Side-chain changes in a nanobody designed against a RidA family protein

The target was a RidA family protein, or possibly one domain of it, from unclassified Rhodospirillaceae. Its site comprised a helical stretch from Asp45 to Arg50, another from Val119 to Lys130, strand residues Ser141 to Leu143, and loop residues Tyr52 and Glu135. All structures and binding outcomes here were computed, and none was measured.

Target sequence: MARIAYRGAEFDRSLCLRTDAGCAEGRRLTSERNRAIERRQLASDYQKSRSYAPAVVTEGGHIVWLAGILAPMDEHGESLANNFAGQVRCVFRKMARQLEEAGATLGDVVTMTAFITEVSDNTAFVELRKEFFDEEHYPASTLVTVKALNNPDALVEITATAVTA

Starting nanobody, numbered sequentially along the chain: QVQLQESGGGLVQAGGSLRLSCAASGQTDSIGRMGWFRQAPGKEREFVALITRETGSPYYADSVQGRFTISRDNAETTVYLQMNSLKPEDTAVYYCAAELESSGGDSDEIDYWGQGTQVTVSS

Modelled complex:
Amino acid sequence: MARIAYRGAEFDRSLCLRTDAGCAEGRRLTSERNRAIERRQLASDYQKSRSYAPAVVTEGGHIVWLAGILAPMDEHGESLANNFAGQVRCVFRKMARQLEEAGATLGDVVTMTAFITEVSDNTAFVELRKEFFDEEHYPASTLVTVKALNNPDALVEITATAVTA
Amino acid sequence: QVQLQESGGGLVQAGGSLRLSCAASGQTDSIGRMGWFRQAPGKEREFVALITRETGSPYYADSVQGRFTISRDNAETTVYLQMNSLKPEDTAVYYCAAELESSGGDSDEIDYWGQGTQVTVSS
């Protein structure tokens, strides 16, 4: 049921301008404009308040398939054991760097699965995710609590898929 | 178990203000977020605002952004909805809502509802 999932009925012009494919001012009629992907999230205000969309629809582009990312240590080798917020932030920083190597950004993520080890961290994860995604680019999401991750200090692991031009 | 008790509804002229309150009792430490939904006659219940209990972070529906403010008391068991610049389309039954912290993350189901309080905005 497509209740109020389509916020911002006036958002259509941003799809063309979102691409960094060199849409120049004074825009020439170039084939690059015709190659921009289309991306729509299908989410109500309530669903956006939880930093996700039930569905994301894309047309065009190519797909970046990410393996699971965890961060029991930060980029400097310092331990993040027992630091859930630090690990979440570090996972998203690692994700952004991996996406950059593929020519993509976090805004291109269309779906993720997040694994956490404590059910009481659900709300914290949802709030922290808002720091890395804007409301128009929330991904589809599964958030699940598991008994353990394969590193005993890991509190979160995220796998994701992105679609980019 | 959580019980929610709303108050503060009533009749107000367009452009006016109204403040709703919702007191939670019972196992309130289990609450992750609290806030408000509303339902106008013949329409589906719609999200208005939620506030995260521990952090105080608010989130608003687009239709009320800038006009409504959600807040909580220091004990984190009562939430308030300050409604300013009211319009006739804000007329609805307003329901207090609570999400448990243990609800499965990406669930879009509210765990507890209040009984509702009527807000009527006359033109």

Initially, the nanobody's Phe37, Phe47, Leu50, Glu99, Asp108 and Ile110 surrounded the target's Tyr46. Below, changed residues belong to the nanobody and their contact partners to the target. Each mutant was made from, and compared with, the best design so far.

E99W/D106V changed CDR3, where Glu99 hydrogen-bonded to Tyr46 and formed a salt bridge with Arg50, and Asp106 paired with Arg129 and hydrogen-bonded to the Ser141 strand. The mutant ranked far worse. It could not be placed reliably, perhaps because neither hydrophobic replacement could pair with an arginine.

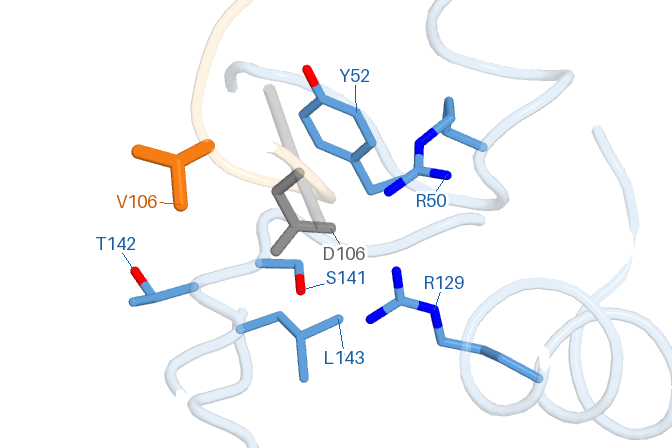
D106V near the target's Tyr52, Arg129 and Ser141, with the old side chain gray, the new one orange and target residues blue. Each close-up shows one of several predicted models, with close polar atoms joined by dashes; a bond that most other predictions lack is treated as absent in the text.

Y59H/D106L replaced that aspartate and CDR2's Tyr59, which lay against Lys48 and Ser49 and hydrogen-bonded to Glu135. Predicted affinity hardly moved. His59 touched only Ser49, while Leu106 rested on the target's Tyr52, Ser141 and Thr142. The Arg129 salt bridge was therefore dispensable here, possibly offset by leucine's packing.

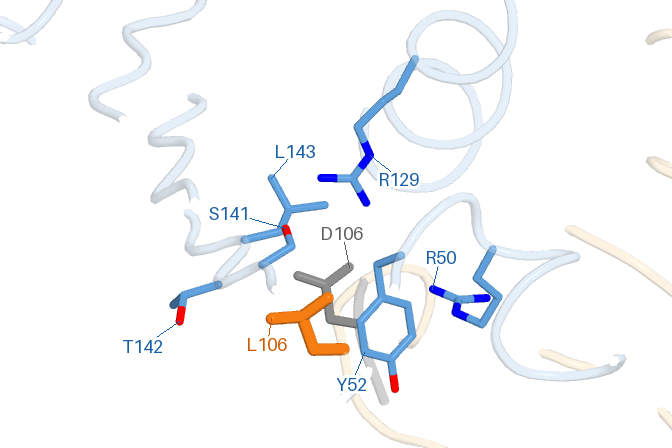
D106L beside the target's Tyr52, Arg129, Ser141 and Thr142.

S57P/E101S altered peripheral residues: Ser57 in CDR2 grazed Glu127, and Glu101 in CDR3 skimmed Val119, Ser120, Asn122 and Thr123. This mutant underperformed in silico and had no dependable binding geometry. Such faint contacts do not explain the result, though proline may have strained CDR2.

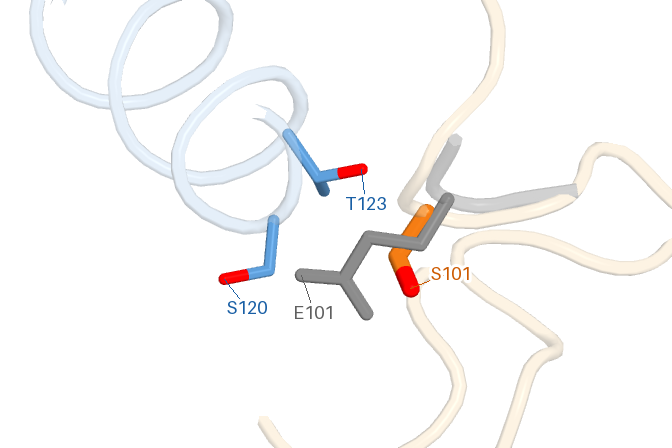
E101S with the target's Ser120 and Thr123.

S57Y/D106I put a ring at the edge near Glu127 and removed the aspartate that paired with Arg129. Predicted affinity fell sharply, and the placement was uncertain. Tyrosine may have been too bulky, or isoleucine, which branches closer to the backbone than leucine, may have fitted poorly.

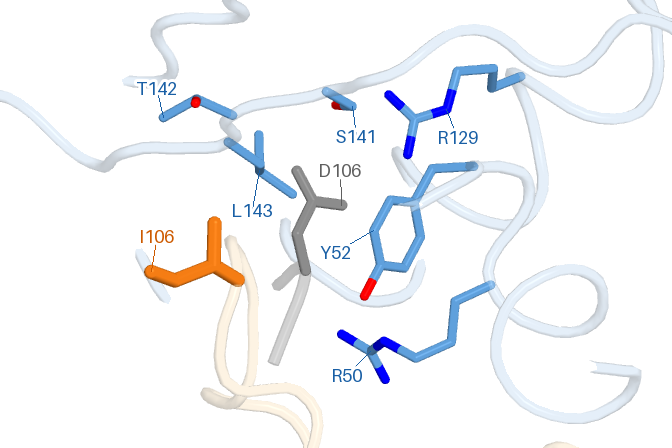
D106I, overlaid on the earlier pose, near the target's Tyr52, Arg129 and Ser141.

T52I/Y59T changed CDR2, where Thr52 hydrogen-bonded to Glu127 and Tyr59 spanned Lys48, Ser49 and Glu135. The ranking stayed about level. Ile52 leaned on Thr123 and Glu127, while Thr59 reached only Ser49, so a gain at one position may have balanced a loss at the other.

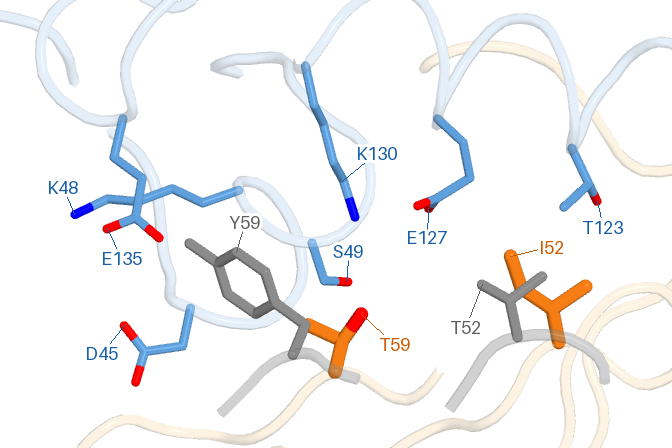
T52I/Y59T among the target's Lys48, Ser49, Thr123, Glu127 and Glu135.

Y59R/D108M exchanged the same tyrosine, along with CDR3's Asp108, which touched Tyr46. The pair was expected to hurt badly, and no trustworthy complex emerged. Arginine beside Lys48 could have been repelled, but methionine's share is unknown.

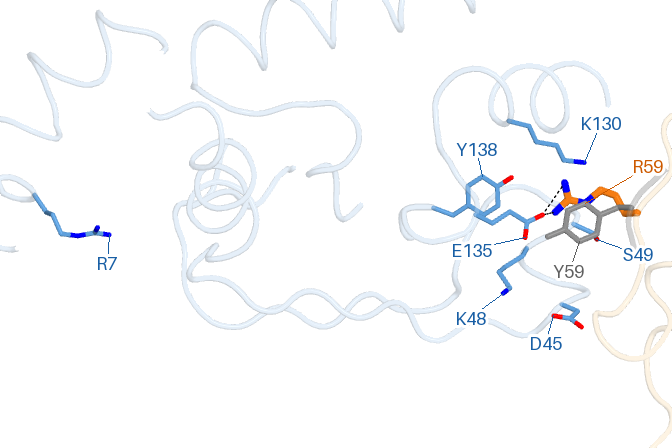
Y59R with the target's Lys48, Ser49 and Glu135.

T52V/Y59F removed the hydroxyls that bonded to Glu127 and Glu135 while preserving side-chain shape. It outperformed the starting nanobody in silico and became the best design so far. Val52 met Thr123 and Glu127, Phe59 still covered Lys48, Ser49 and Glu135, and the nanobody's Glu101 gained a hydrogen bond to Thr123. Shape apparently mattered more than the hydroxyls, which are costly to strip of water.

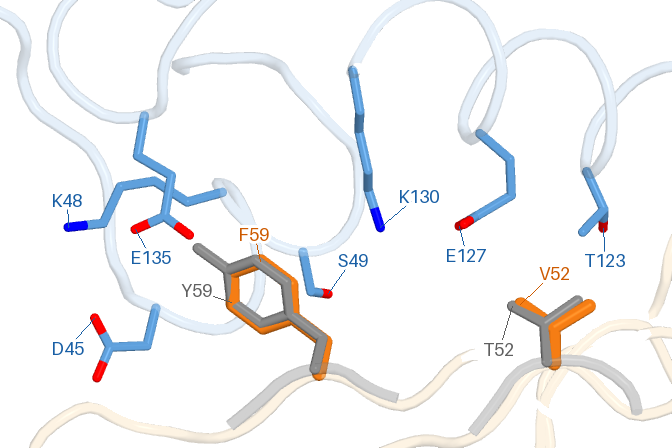
T52V/Y59F against the target's Lys48, Ser49, Thr123, Glu127 and Glu135.

V52H/E101Q replaced the new valine, seated on Thr123 and Glu127, and Glu101, which hydrogen-bonded to Thr123 and, through its backbone, Asn122. A large decrease in predicted affinity followed. His52 retained only Glu127, and Gln101 made a backbone bond to Thr123. A polar ring may have suited this spot less than a compact aliphatic group.

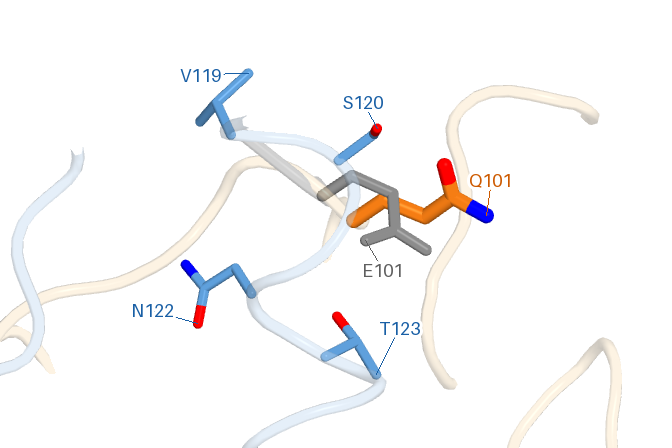
E101Q near the target's Val119, Ser120, Asn122 and Thr123.

R33N/I110T shortened CDR1's Arg33, which hydrogen-bonded to Ser49, and CDR3's Ile110, which lay against Tyr46. The mutant ranked much worse, with no reliable docking. Asparagine was probably too short to reach Ser49, and threonine offered Tyr46 less hydrophobic surface; either could have been responsible.

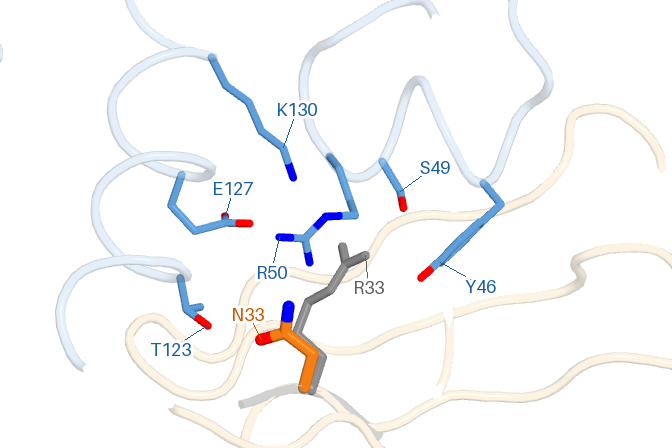
R33N, overlaid on the earlier pose, near the target's Ser49, Arg50 and Lys130.

E101K/E109R reversed the charges of Glu101, bonded to Asn122 and Thr123, and Glu109, which brushed Tyr46. Predicted affinity increased, and both changes were carried forward. Lys101 made only glancing contact, Arg109 bonded to Tyr46 through its backbone, and the nanobody's Ser102 reached Val119. Reducing CDR3's considerable negative charge may have helped the loop settle.

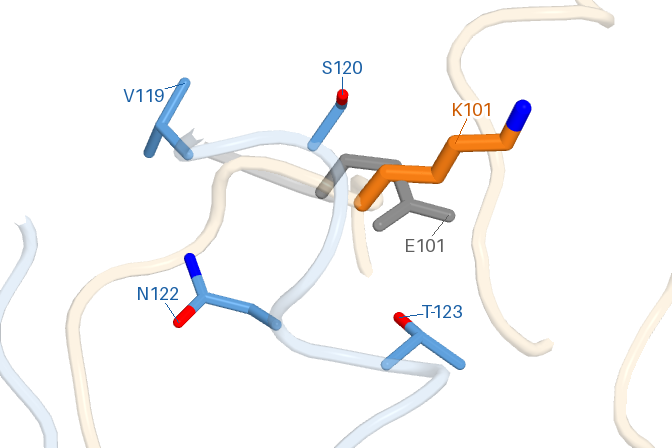
E101K beside the target's Val119, Ser120, Asn122 and Thr123.

F59L/D108I removed the ring over Lys48, Ser49 and Glu135, plus Asp108, which now touched Tyr46 and hydrogen-bonded to the target's Gln47 and Tyr52. This combination underperformed heavily in silico and yielded no credible arrangement. Leucine lacked the flat face, and isoleucine may have been too greasy for those polar neighbors.

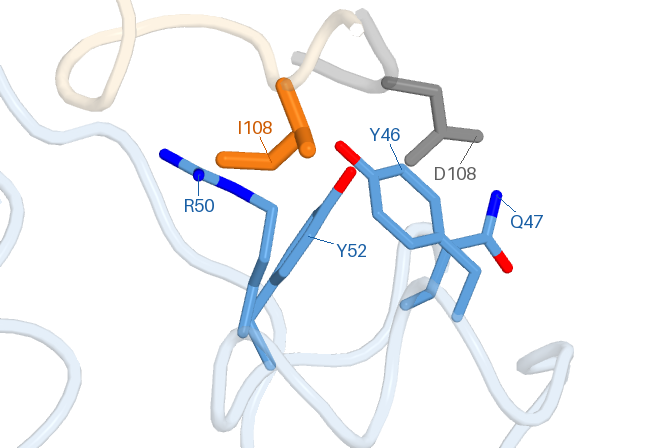
D108I, overlaid on the earlier pose, with the target's Tyr46, Gln47, Arg50 and Tyr52.

D106T/D108Y replaced the aspartates that engaged the target's Arg129 and Ser141, and its Gln47 and Tyr52, respectively. The mutant ranked worse. Thr106 touched only Thr142, Tyr108 lay on the target's Tyr52, and the nanobody's Gly105 lost its backbone bond to Arg50, suggesting that the loop had shifted.

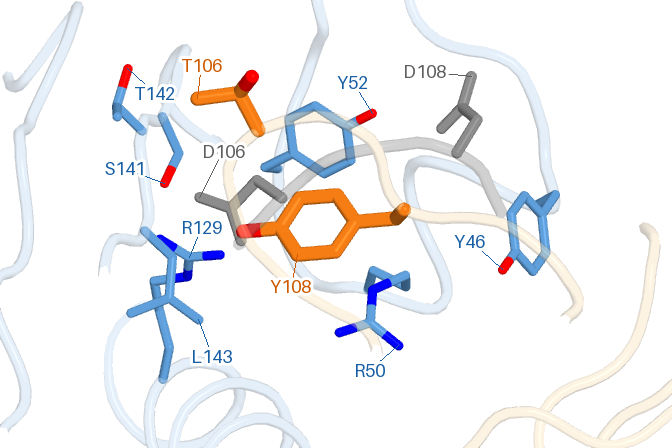
D106T/D108Y, with the old binder overlaid on the new pose, near the target's Arg50, Tyr52, Arg129 and Thr142.

E99F/G105E changed Glu99, partner to Tyr46 and Arg50, and Gly105, whose backbone bonded to Arg50. Predicted affinity dropped steeply, leaving the geometry unresolved. As with tryptophan, a ring at 99 forfeited the salt bridge, and the loop may also have needed glycine's flexibility.

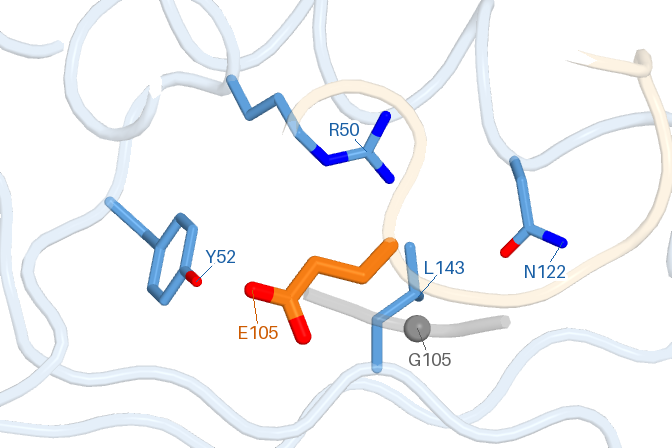
G105E, overlaid on the earlier pose, near the target's Arg50, Tyr52, Asn122 and Leu143.

D108N/I110M made conservative swaps at residues flanking Tyr46, with Asp108 also bonded to the target's Gln47 and Tyr52. The changes were expected to hurt. Both new residues still touched Tyr46, but those hydrogen bonds disappeared, as did the salt bridge from the nanobody's Asp106 to Arg129, which may reflect a looser CDR3.

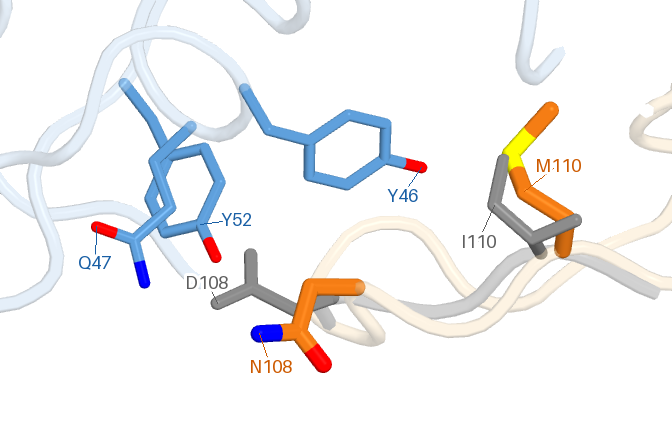
D108N/I110M around the target's Tyr46, Gln47 and Tyr52.

F59I/K101R exchanged the ring spanning Lys48, Ser49 and Glu135 and the lysine hovering near Ser120. It ranked far worse. Ile59 reached only Ser49, Arg101 touched Ser120, and CDR3 lost bonds to Arg50, Arg129 and Ser141. Since smaller residues at 59 had been tolerated earlier, the disturbed loop may have mattered as much as the missing ring.

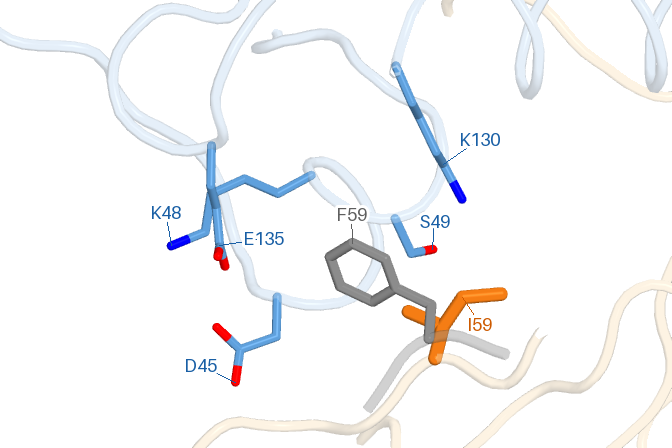
F59I with the target's Lys48, Ser49 and Glu135.

R33Y/D108G replaced Arg33, bonded to Ser49 but close to the positive Arg50 and Lys130, and removed the side chain contacting the target's Tyr46, Gln47 and Tyr52. The mutant performed about equally in silico and was not kept. Tyr33 met Arg50 and Thr123 and hydrogen-bonded to Glu127, perhaps compensating for thinner packing around Tyr46, which Gly108 only grazed.

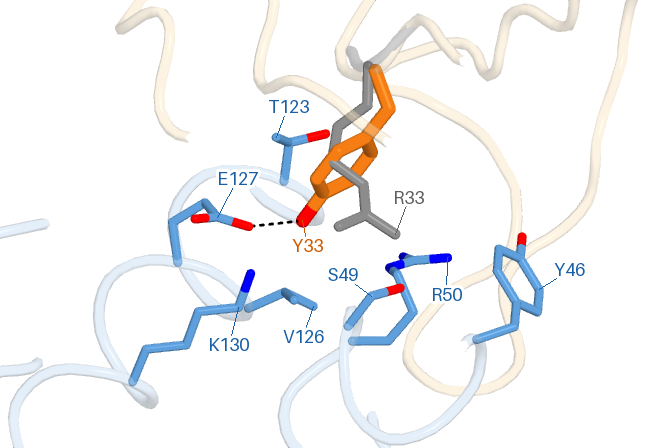
R33Y among the target's Ser49, Arg50, Thr123, Glu127 and Lys130.

D108S/R109Y changed the same aspartate and Arg109, whose backbone bonded to Tyr46. The mutant ranked better and was kept. Ser108 sat against Arg50, while Tyr109 had only slight contact with Tyr46. A small side chain at 108 may have fitted more easily, but the contacts do not clearly explain the gain.

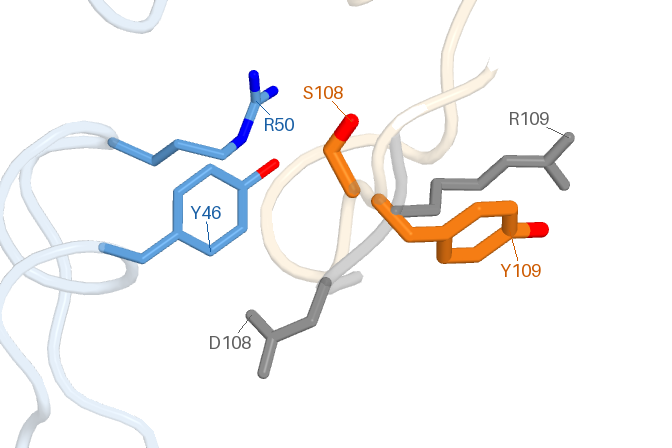
D108S/R109Y, with the old binder overlaid on the new pose, beside the target's Tyr46 and Arg50.

That mutant was the best overall, carrying T52V/Y59F/E101K/D108S/E109Y. It ranked far better than the start, with a confidently predicted interface.

Final nanobody: QVQLQESGGGLVQAGGSLRLSCAASGQTDSIGRMGWFRQAPGKEREFVALIVRETGSPFYADSVQGRFTISRDNAETTVYLQMNSLKPEDTAVYYCAAELKSSGGDSSYIDYWGQGTQVTVSS

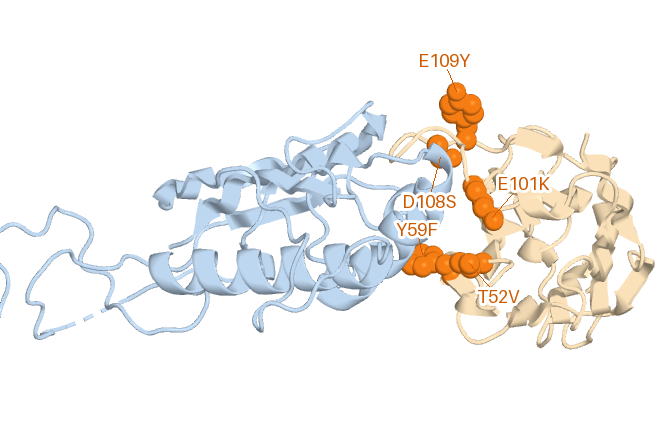
The final complex, with the target pale blue, the nanobody pale orange and side chains differing from the start as orange spheres.

Because changes came in pairs, preferences at single positions remain inferences. The predictions favor enclosing the target's Tyr46 with the nanobody's hydrophobic Phe37, Phe47, Leu50 and Ile110, although only the last was varied. They also favor retaining the nanobody's polar anchors: Arg33 to Ser49, Glu99 to Tyr46 and Arg50, the Gly105 backbone to Arg50, and Asp106 to Arg129 and Ser141. Tyrosine at 33 and leucine at 106 were tolerated alternatives.

Around this core, the predictions favor a compact aliphatic residue at nanobody position 52 against Glu127, phenylalanine at 59 across Lys48, Ser49 and Glu135, lysine at 101 near Ser120, and serine at 108, paired with tyrosine at 109. They argue against aromatics at 99, valine, isoleucine or threonine at 106, bulky residues at 108, proline or tyrosine at 57, and replacing Ile110.